# Nanobody edits against a YkgJ family cysteine cluster protein

Target, a YkgJ family cysteine cluster protein from Betaproteobacteria: MASTGPSQVDVDRLETWTRYRNGLCAGCVANCCTMPVEVRLPDLVRLQLVDAFEAEHEAPKQIARRLAKAGLVEHFNFKRSIFTLARRASGDCLYLDAVTRRCTVYDQRPDTCRKHPQVGPRPGYCAYAPADGLGRGRR

Starting nanobody, numbered sequentially along the chain: QVQLVESGGALVQPGGSLRLSCAASGFTDDPLNDRWYRQAPGKEREWVAGMYLVGGTISYEDSVKGRFTISRDDARNTVYLQMNSLKPEDTAVYYCNVSSGRSYWGQGTQVTVSS

Computed backbone of the complex, before any changes:
Amino acid sequence: MASTGPSQVDVDRLETWTRYRNGLCAGCVANCCTMPVEVRLPDLVRLQLVDAFEAEHEAPKQIARRLAKAGLVEHFNFKRSIFTLARRASGDCLYLDAVTRRCTVYDQRPDTCRKHPQVGPRPGYCAYAPADGLGRGRR
Amino acid sequence: QVQLVESGGALVQPGGSLRLSCAASGFTDDPLNDRWYRQAPGKEREWVAGMYLVGGTISYEDSVKGRFTISRDDARNTVYLQMNSLKPEDTAVYYCNVSSGRSYWGQGTQVTVSS
């Protein structure tokens, strides 16, 4: 461990998170896209991982098994009908571009991603970290 | 406008093979997901195979796994379903479904497997 500063952010340590404000994400490494993303069936339809026909005619458990076999879902909560999206081996969301660190489906984000960080483990705070060579004022 | 046209459906004997094609035209965005469905007489339309861009993965319905192969030729904007070791229970109208901003369906191609 070579950390010498009190400002080093850790996704798993909420006390290291920064108070959110508009514009912060533009210069961020997107640490929030390494967190589990819980989604519901309408989110999967919006992401086009599930066709509307499938959503209407198939049980959510069957859809979850299909998506899990395809490596797209890592967990399904049967009681609540909540899917957890799979992540890459790096821990990144499948939809996070590895080079730009931007969401490739931003306009179609699941509701949980749209509500973050107003809703989340520490409301109003996020695991912001500046991207190397970028600043907050470059919006 | 956006159009999906399936072809390749035919009458074939059990144990035979067919390759279905789904030619796509009019798309302005790259396809996100490609799927094949089928509808047998008197039954509901059911999912057969899917190809998912975000994961770079393919999934099959259990009864066709190992016999059917979905693939895509990006240069021709065409999705294929290679069907081997065909059985009478594979008899159905096969539909192509492509997601590219929106979800689109073809009109179907008839596959009949008869002994």
């Amino acid at each position: 461990m070579a950390s010498t500063g009190p400002s080093q952010v850790d996704v798993d340590r909420l006390e290291t998170w920064t108070r959110y404000r508009n514009g912060l994400c533009a210069g961020c490494v997107a640490n929030c896209c390494t967190m589990p993303v819980e989604v519901r069936l309408p989110d999967l339809v919006r992401l086009q991982l599930v066709d509307a026909f499938e959503a209407e005619h198939e049980a959510p458990k069957q859809i979850a098994r299909r998506l899990a076999k395809a490596g797209l879902v890592e967990h399904f909560n049967f009681k609540r009908s909540i899917f957890t999206l799979a992540r890459r081996a790096s821990g990144d969301c499948l939809y996070l571009d590895a080079v730009t660190r931007r969401c490739t489906v931003y306009d179609q984000r699941p509701d949980t991603c749209r509500k973050h960080p107003q809703v989340g483990p520490r409301p109003g705070y996020c695991a912001y970290a500046p991207a190397d060579g970028l600043g907050r004022g470059r919006r | 406008q956006v159009q999906l046209v399936e072809s390749g459906g035919a009458l074939v004997q059990p144990g035979g093979s067919l390759r279905l094609s789904c030619a796509a035209s009019g798309f302005t965005d790259d396809p996100l997901n490609d799927r094949w469905y089928r509808q047998a007489p008197g039954k509901e339309r059911e999912w057969v195979a899917g190809m998912y861009l975000v994961g770079g993965t393919i999934s099959y319905e259990d009864s066709v796994k190992g016999r059917f192969t979905i693939s895509r030729d990006d240069a021709r904007n065409t999705v294929y379903l290679q069907m081997n070791s065909l059985k009478p229970e594979d008899t159905a109208v096969y539909y192509c479904n492509v997601s590219s901003g929106r979800s689109y369906w073809g009109q179907g191609t008839q596959v009949t497997v008869s002994s």

All structures and binding outcomes here are computed predictions, not measurements.

## CDR3 beside the target's Gln48 and Asp51

The first mutant pairs p.Arg102Gly with p.Ser103His in CDR3, and its predicted binding outlook against the starting design is negative. Position 102 only grazes the target's Gln48 with either residue. His103 keeps the hydrogen bond that serine makes to the target's Asp51 and adds packing against Gln48 and Asp51. These contacts do not explain the decline, and neither edit can be blamed individually.

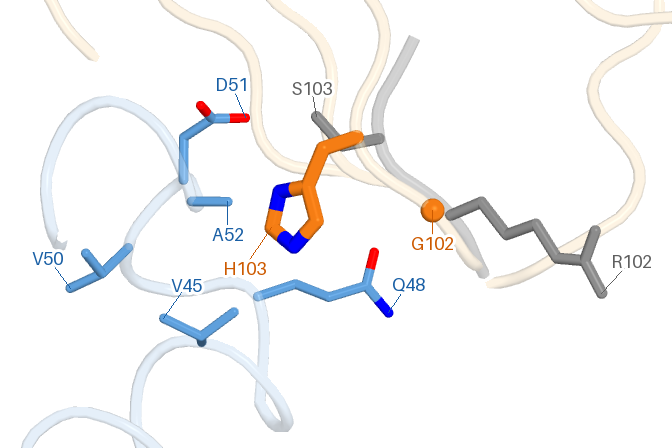
The p.Arg102Gly and p.Ser103His sites near target Gln48 and Asp51, with old side chains gray, new ones orange and target residues blue. The close-ups each come from a single predicted structure, whose polar contacts are dashed; the text counts only contacts that most of the models share.

The predicted effect of p.Ser100Asp on binding, again judged against the starting design, is a reduction. Both residues merely brush the target's Gln48, but the binder loses the hydrogen bond from Asn97 to target Asp51 and the packing of Trp105 on target Phe53. An added negative charge may unsettle CDR3 near this acidic part of the target.

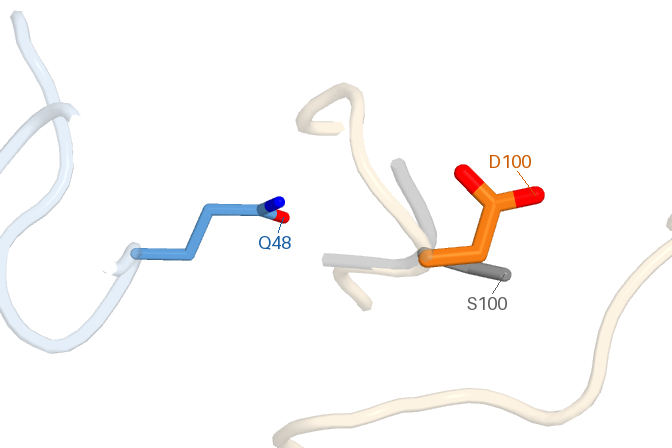
The p.Ser100Asp edit beside target Gln48.

## CDR2 and its neighbouring loops

Following p.Pro31Asn in CDR1 and p.Thr57Ala in CDR2, the modelled complex shows improved binding. Asn31 skims the target's Gln48, whereas proline has no consistent contact. Ala57 gives up threonine's hydrogen bond to the backbone of target Ala70, but packs on both Ala70 and Leu72. Elsewhere, binder Arg35 gains packing on target Asp51 and binder Tyr52 on target Leu49, while binder Tyr37 loses its hold on target Glu54. The credit cannot be divided, and both edits enter the working design.

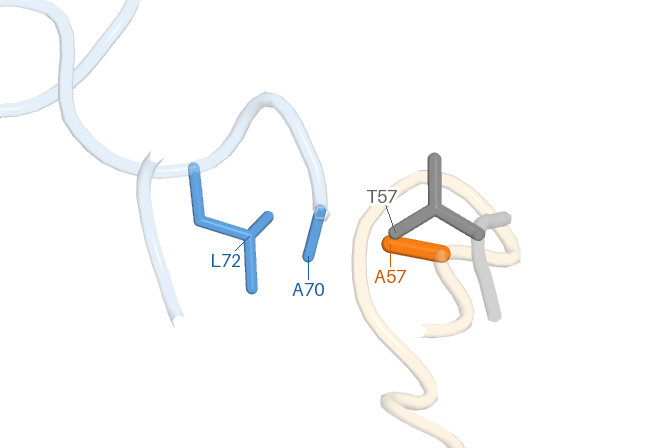
The p.Thr57Ala edit beside target Ala70 and Leu72.

For p.Arg102Gly alone, predicted binding holds roughly steady versus the working design. Arg102 has no stable contact here, and glycine makes only a glancing one with target Asp51, so little is lost directly. The edit is not carried forward.

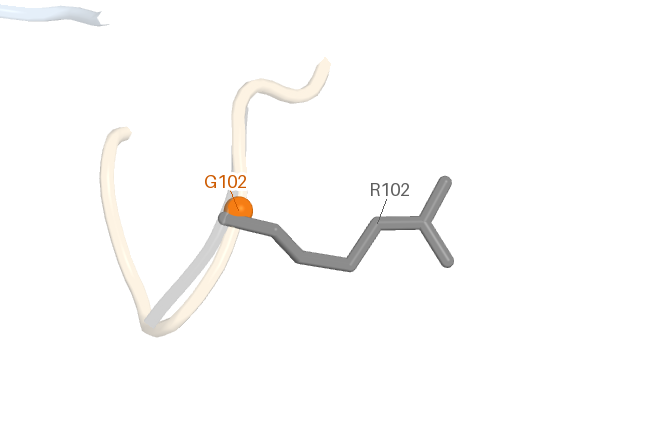
The p.Arg102Gly edit, with no target residue close enough to be drawn.

The computed binding call for p.Tyr52Asp is a large loss. Tyr52, in CDR2, rests on a nonpolar patch formed by the target's Leu49, Leu67, Ala70 and Leu72. With aspartate, the binder cannot be placed reliably. A short, charged side chain probably leaves this patch uncovered and is costly to bury against it.

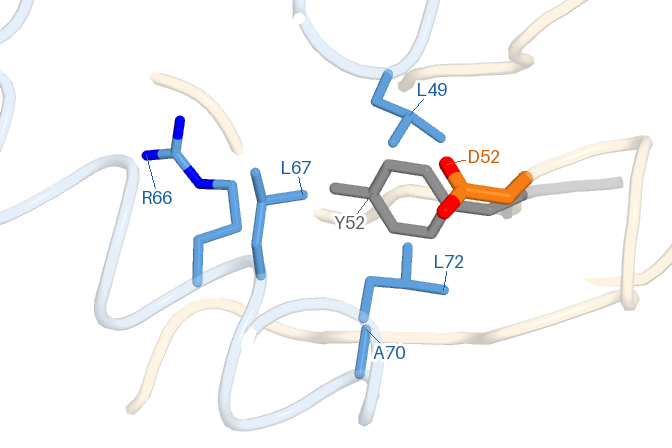
The p.Tyr52Asp mutant laid onto the earlier design's pose, with target Leu49, Leu67, Ala70 and Leu72.

Calculations indicate that p.Gly55Leu is about neutral toward complex formation. Glycine at this CDR2 position has no lasting contact, while leucine packs against the target's Leu94. The new hydrophobic contact apparently adds too little to matter, and the working design keeps Gly55.

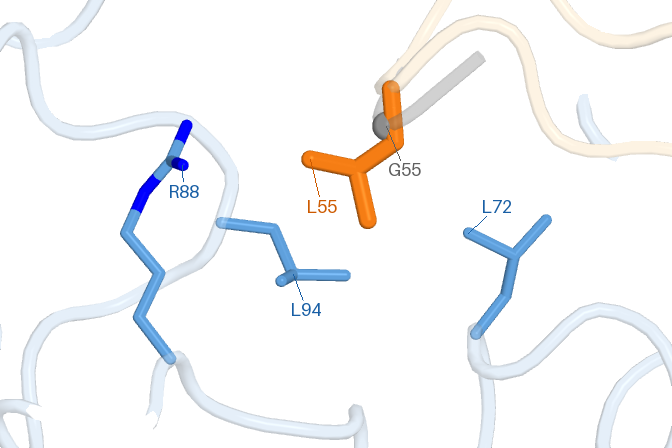
The p.Gly55Leu edit near target Leu72, Arg88 and Leu94.

The predicted binding outlook for p.Ser59Tyr is strongly negative. Ser59 of CDR2 lies against a target helix, hydrogen-bonding to the backbone of Arg66 and packing on Ala70. The tyrosine mutant yields no dependable binding arrangement. A serine that reaches the backbone implies a close approach, which probably leaves no room for an aromatic ring.

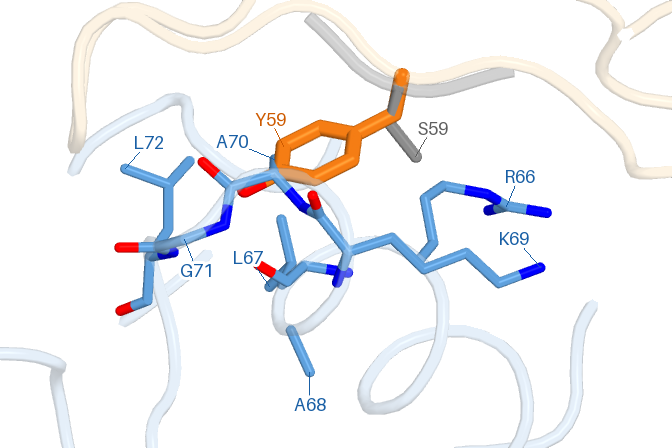
The p.Ser59Tyr mutant laid onto the earlier design's pose, beside target Arg66, Lys69 and Ala70.

## Around the target's Gln48, Leu49 and Asp51

Judged against the working design, the modelled effect of p.Ser99Ala on binding is a reduction. Alanine preserves this CDR3 residue's packing on target Gln48 but cannot make serine's hydrogen bond to target Asp51. The side chains differ only by a hydroxyl, which suggests that this donor is useful beside the carboxylate.

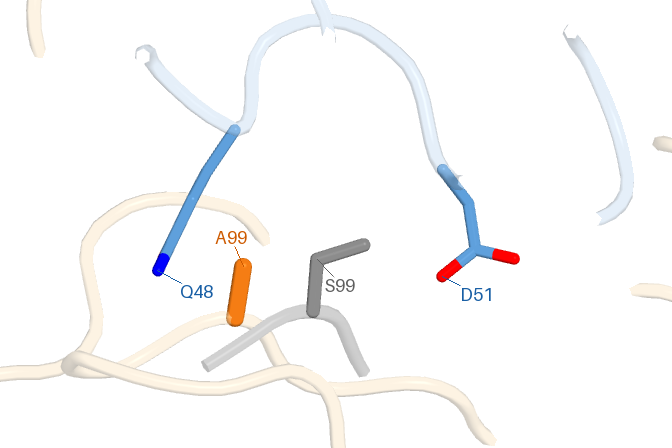
The p.Ser99Ala edit with target Gln48 and Asp51.

Following p.Asn97Asp, the complex is predicted to show severely impaired binding. Asn97, at the base of CDR3, packs against the target's Asp51 and hydrogen-bonds to it. Aspartate has nearly the same shape, but replaces the donating amide with a negative charge close to Asp51. Repulsion between the carboxylates is the likely cause.

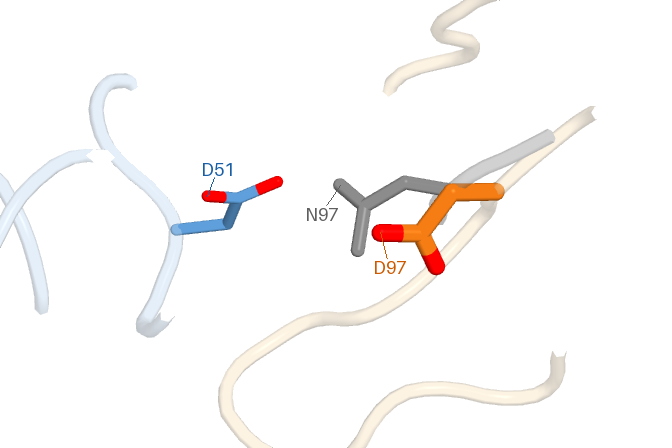
The p.Asn97Asp edit facing target Asp51.

With p.Tyr52Trp, predicted binding improves over the working design. Tryptophan keeps tyrosine's packing on the target's Leu49, Leu67, Ala70 and Leu72, extends it to Arg66, and hydrogen-bonds to the backbone of Leu49. The larger indole appears to cover the patch more fully while offering its ring NH as a polar anchor. Trp52 joins the working design.

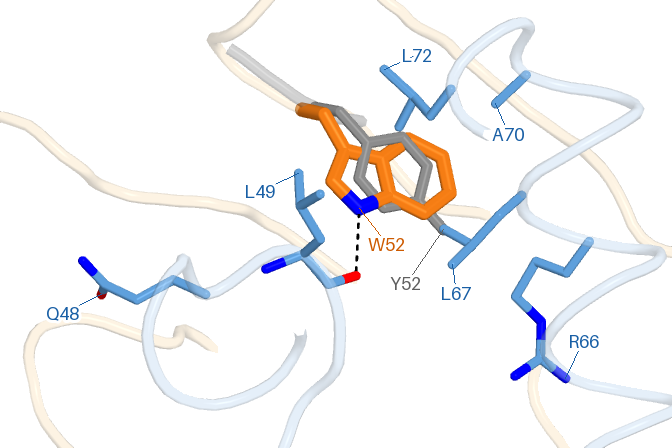
The p.Tyr52Trp edit among target Leu49, Arg66, Leu67, Ala70 and Leu72.

The computed binding call for p.Ser100Arg is essentially no change. In the working design, the backbone of Ser100 hydrogen-bonds to target Gln48, whereas Arg100 makes only marginal contact with it. This position seems to tolerate a positive charge better than the earlier negative one, but the arginine finds no partner and is not kept.

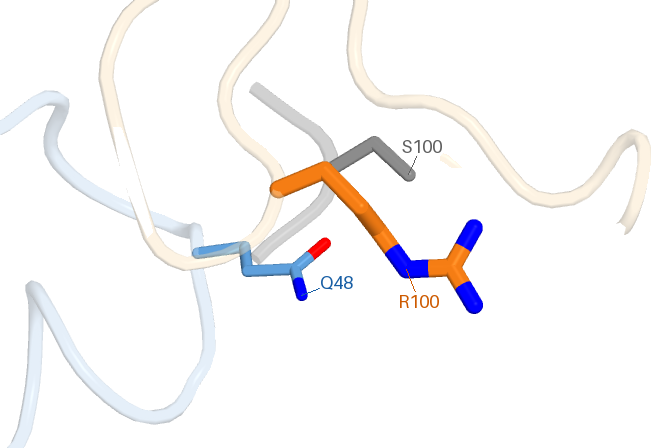
The p.Ser100Arg edit beside target Gln48.

Calculations indicate that p.Arg35Lys, in CDR1, favors complex formation. Arginine hydrogen-bonds to the backbone of target Gln48, packs on Asp51 and forms salt bridges with Asp51 and Glu54. Lysine retains only the packing and salt bridge with Asp51. Binder Tyr37 gains a hydrogen bond to Asp51, while binder Asn33 and Ser103 lose theirs to the Gln48 backbone and Asp51, respectively. The slimmer cation may fit better around Asp51, although the contacts alone do not account for the gain. Lys35 is carried forward.

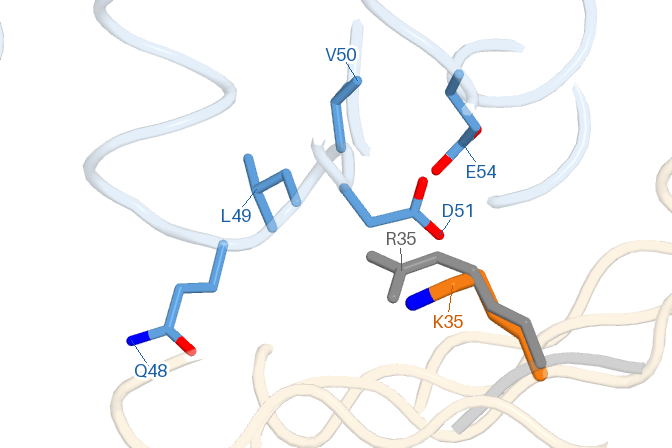
The p.Arg35Lys edit with target Gln48, Asp51 and Glu54.

## The CDR2 face and the flanking CDRs

For p.Ala57Tyr, the modelled binding outlook is strongly negative. Tyrosine keeps alanine's packing on the target's Ala70 and Leu72 and also reaches Gly71 and Leu94, while binder Asn33 regains its bond to the target's Gln48 backbone. The wider contact does not explain the result. One possibility is that the ring crowds a site better suited to a small residue.

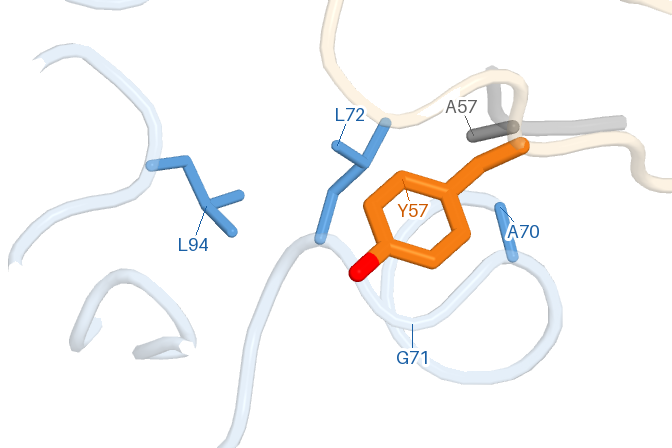
The p.Ala57Tyr edit with target Ala70, Gly71, Leu72 and Leu94.

The predicted effect of p.Asn97Asp on the present working design is a large reduction in binding. Asn97 now has little contact with target Asp51, yet aspartate again brings a like charge close to it. Binder Gly101 loses its backbone hydrogen bond to target Gln48, while binder Asn33 gains a bond to that residue and Ser100 packs against it. With no Asn97 hydrogen bond to lose this time, repulsion becomes the more convincing explanation.

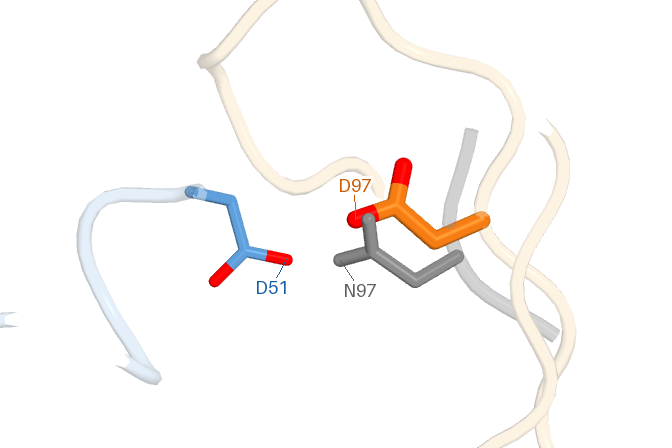
The p.Asn97Asp edit near target Asp51.

Following p.Trp52Leu together with p.Ser100Lys, the modelled complex shows greatly impaired binding. The binder adopts a different pose, with Leu52 away from tryptophan's patch and against the target's Phe53, His57 and Glu58. Lys100 lacks the backbone bond to target Gln48 and just brushes Ala70. Because arginine is tolerated at position 100, loss of the indole is the likelier cause, but this mutant does not separate the edits.

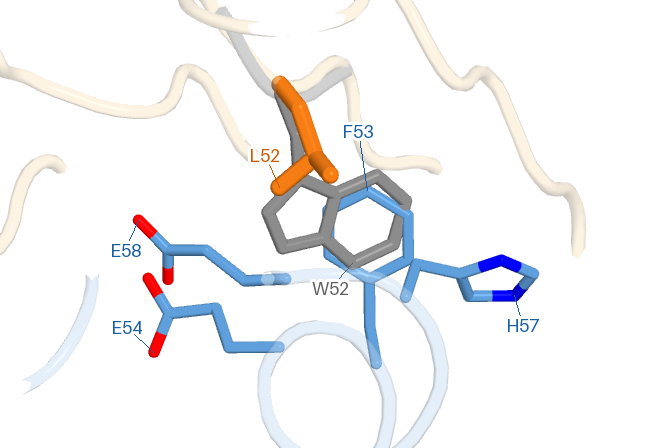
The p.Trp52Leu site, with the old binder laid onto the new pose, beside target Phe53, His57 and Glu58.

When p.Arg102Gly is applied to the present working design, predicted binding deteriorates. The position itself only trades a faint contact with target Gln48 for one with Asp51. However, binder Lys35 loses its salt bridge and packing with Asp51, and binder Leu32 leaves Gln48. New contacts from binder Asn33, Tyr37 and Ser59 to the target's Gln48, Glu58 and Lys69, respectively, do not compensate. The same edit is neutral in the earlier background, so glycine's flexibility may matter more once Trp52 and Lys35 are present.

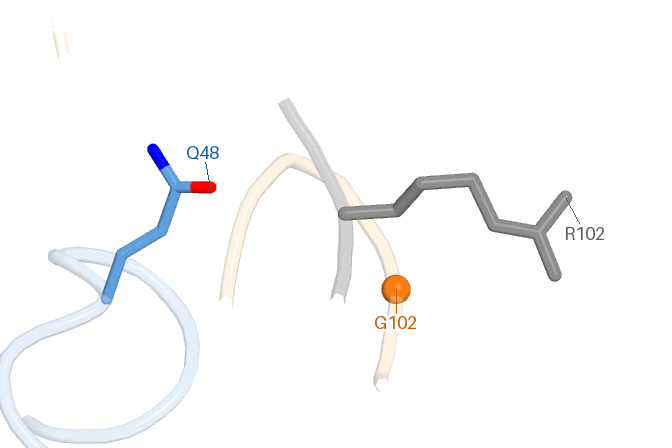
The p.Arg102Gly edit near target Gln48.

The computed binding call for p.Leu32Lys combined with p.Trp52Tyr is a loss. In CDR1, Lys32 fails to maintain leucine's packing on target Gln48. Tyr52 still covers the nonpolar patch, but lacks the bond to the target's Leu49 backbone and the packing on Arg66. Binder Lys35 switches from target Asp51 to Glu54, binder Asn97 replaces Tyr37 in bonding to Asp51, and binder Asn33 bonds to the Gln48 backbone. The earlier advantage of tryptophan over tyrosine suggests that the reversal contributes, while the share of Lys32 is unknown.

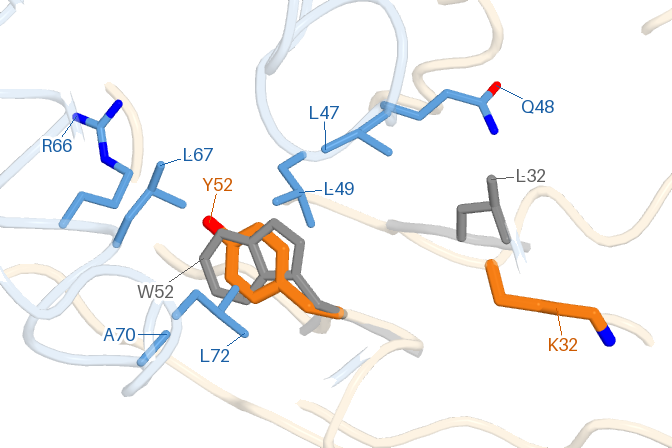
The p.Leu32Lys and p.Trp52Tyr edits with target Gln48, Leu49, Arg66, Leu67, Ala70 and Leu72.

Calculations indicate that p.Trp52Met strongly disfavors complex formation. The pose changes, and Met52 packs on the target's Phe53, Glu54 and Glu58 instead of the patch around Leu49 and Leu67. As this edit stands alone, it suggests that hydrophobicity is not enough here, and that a broad, rigid ring helps fix the binder's orientation.

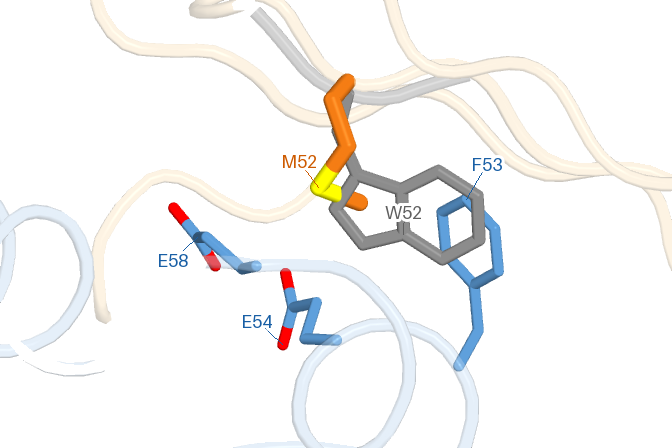
The p.Trp52Met site, with the old binder laid onto the new pose, beside target Phe53, Glu54 and Glu58.

## The interface as a whole

The best design carries p.Pro31Asn, p.Arg35Lys, p.Tyr52Trp and p.Thr57Ala. It is predicted to bind far better than the starting nanobody, and its interface is modelled with confidence.

Final sequence: QVQLVESGGALVQPGGSLRLSCAASGFTDDNLNDKWYRQAPGKEREWVAGMWLVGGAISYEDSVKGRFTISRDDARNTVYLQMNSLKPEDTAVYYCNVSSGRSYWGQGTQVTVSS

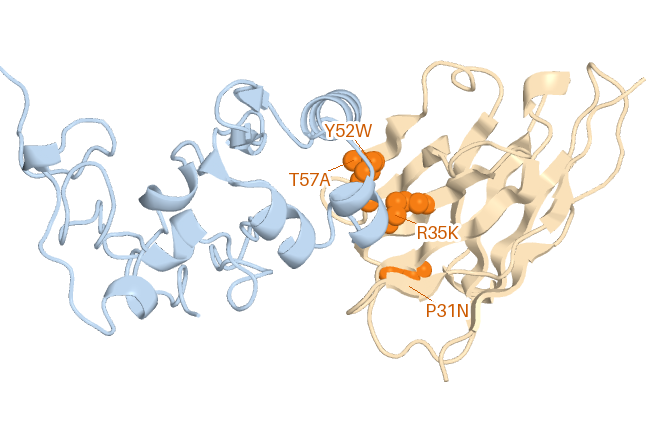
The whole final complex, with the target pale blue, the binder pale orange and side chains that differ from the start as orange spheres.

The predictions favor a large aromatic residue at binder position 52, with tryptophan the best of those tried, covering the target's Leu49, Leu67, Ala70 and Leu72. Nearby, they favor small residues, Ala57 and Ser59, against the helix bearing Ala70. At the target's Asp51, they favor a positive charge from Lys35, supported by a hydrogen bond from Tyr37, with serine at 99 and uncharged asparagine at 97.

The target's Gln48 is held by packing from binder Leu32 and Ser99 and by the backbone of Ser100 and Gly101. Binder Tyr37, Arg45 and Trp105 pack on target Phe53, Trp47 on Arg66, and Val54 on Leu94 and Tyr95, while binder Asp62 pairs with Arg65 and Lys69. No edit tests these last framework positions or Val54.

The predictions disfavor aspartate at binder positions 52, 97 and 100, nonaromatic replacements at 52, tyrosine at 57 or 59, and glycine at 102 in the final background. They favor residues that suit the local shape and charge of the target over those that simply touch more of it.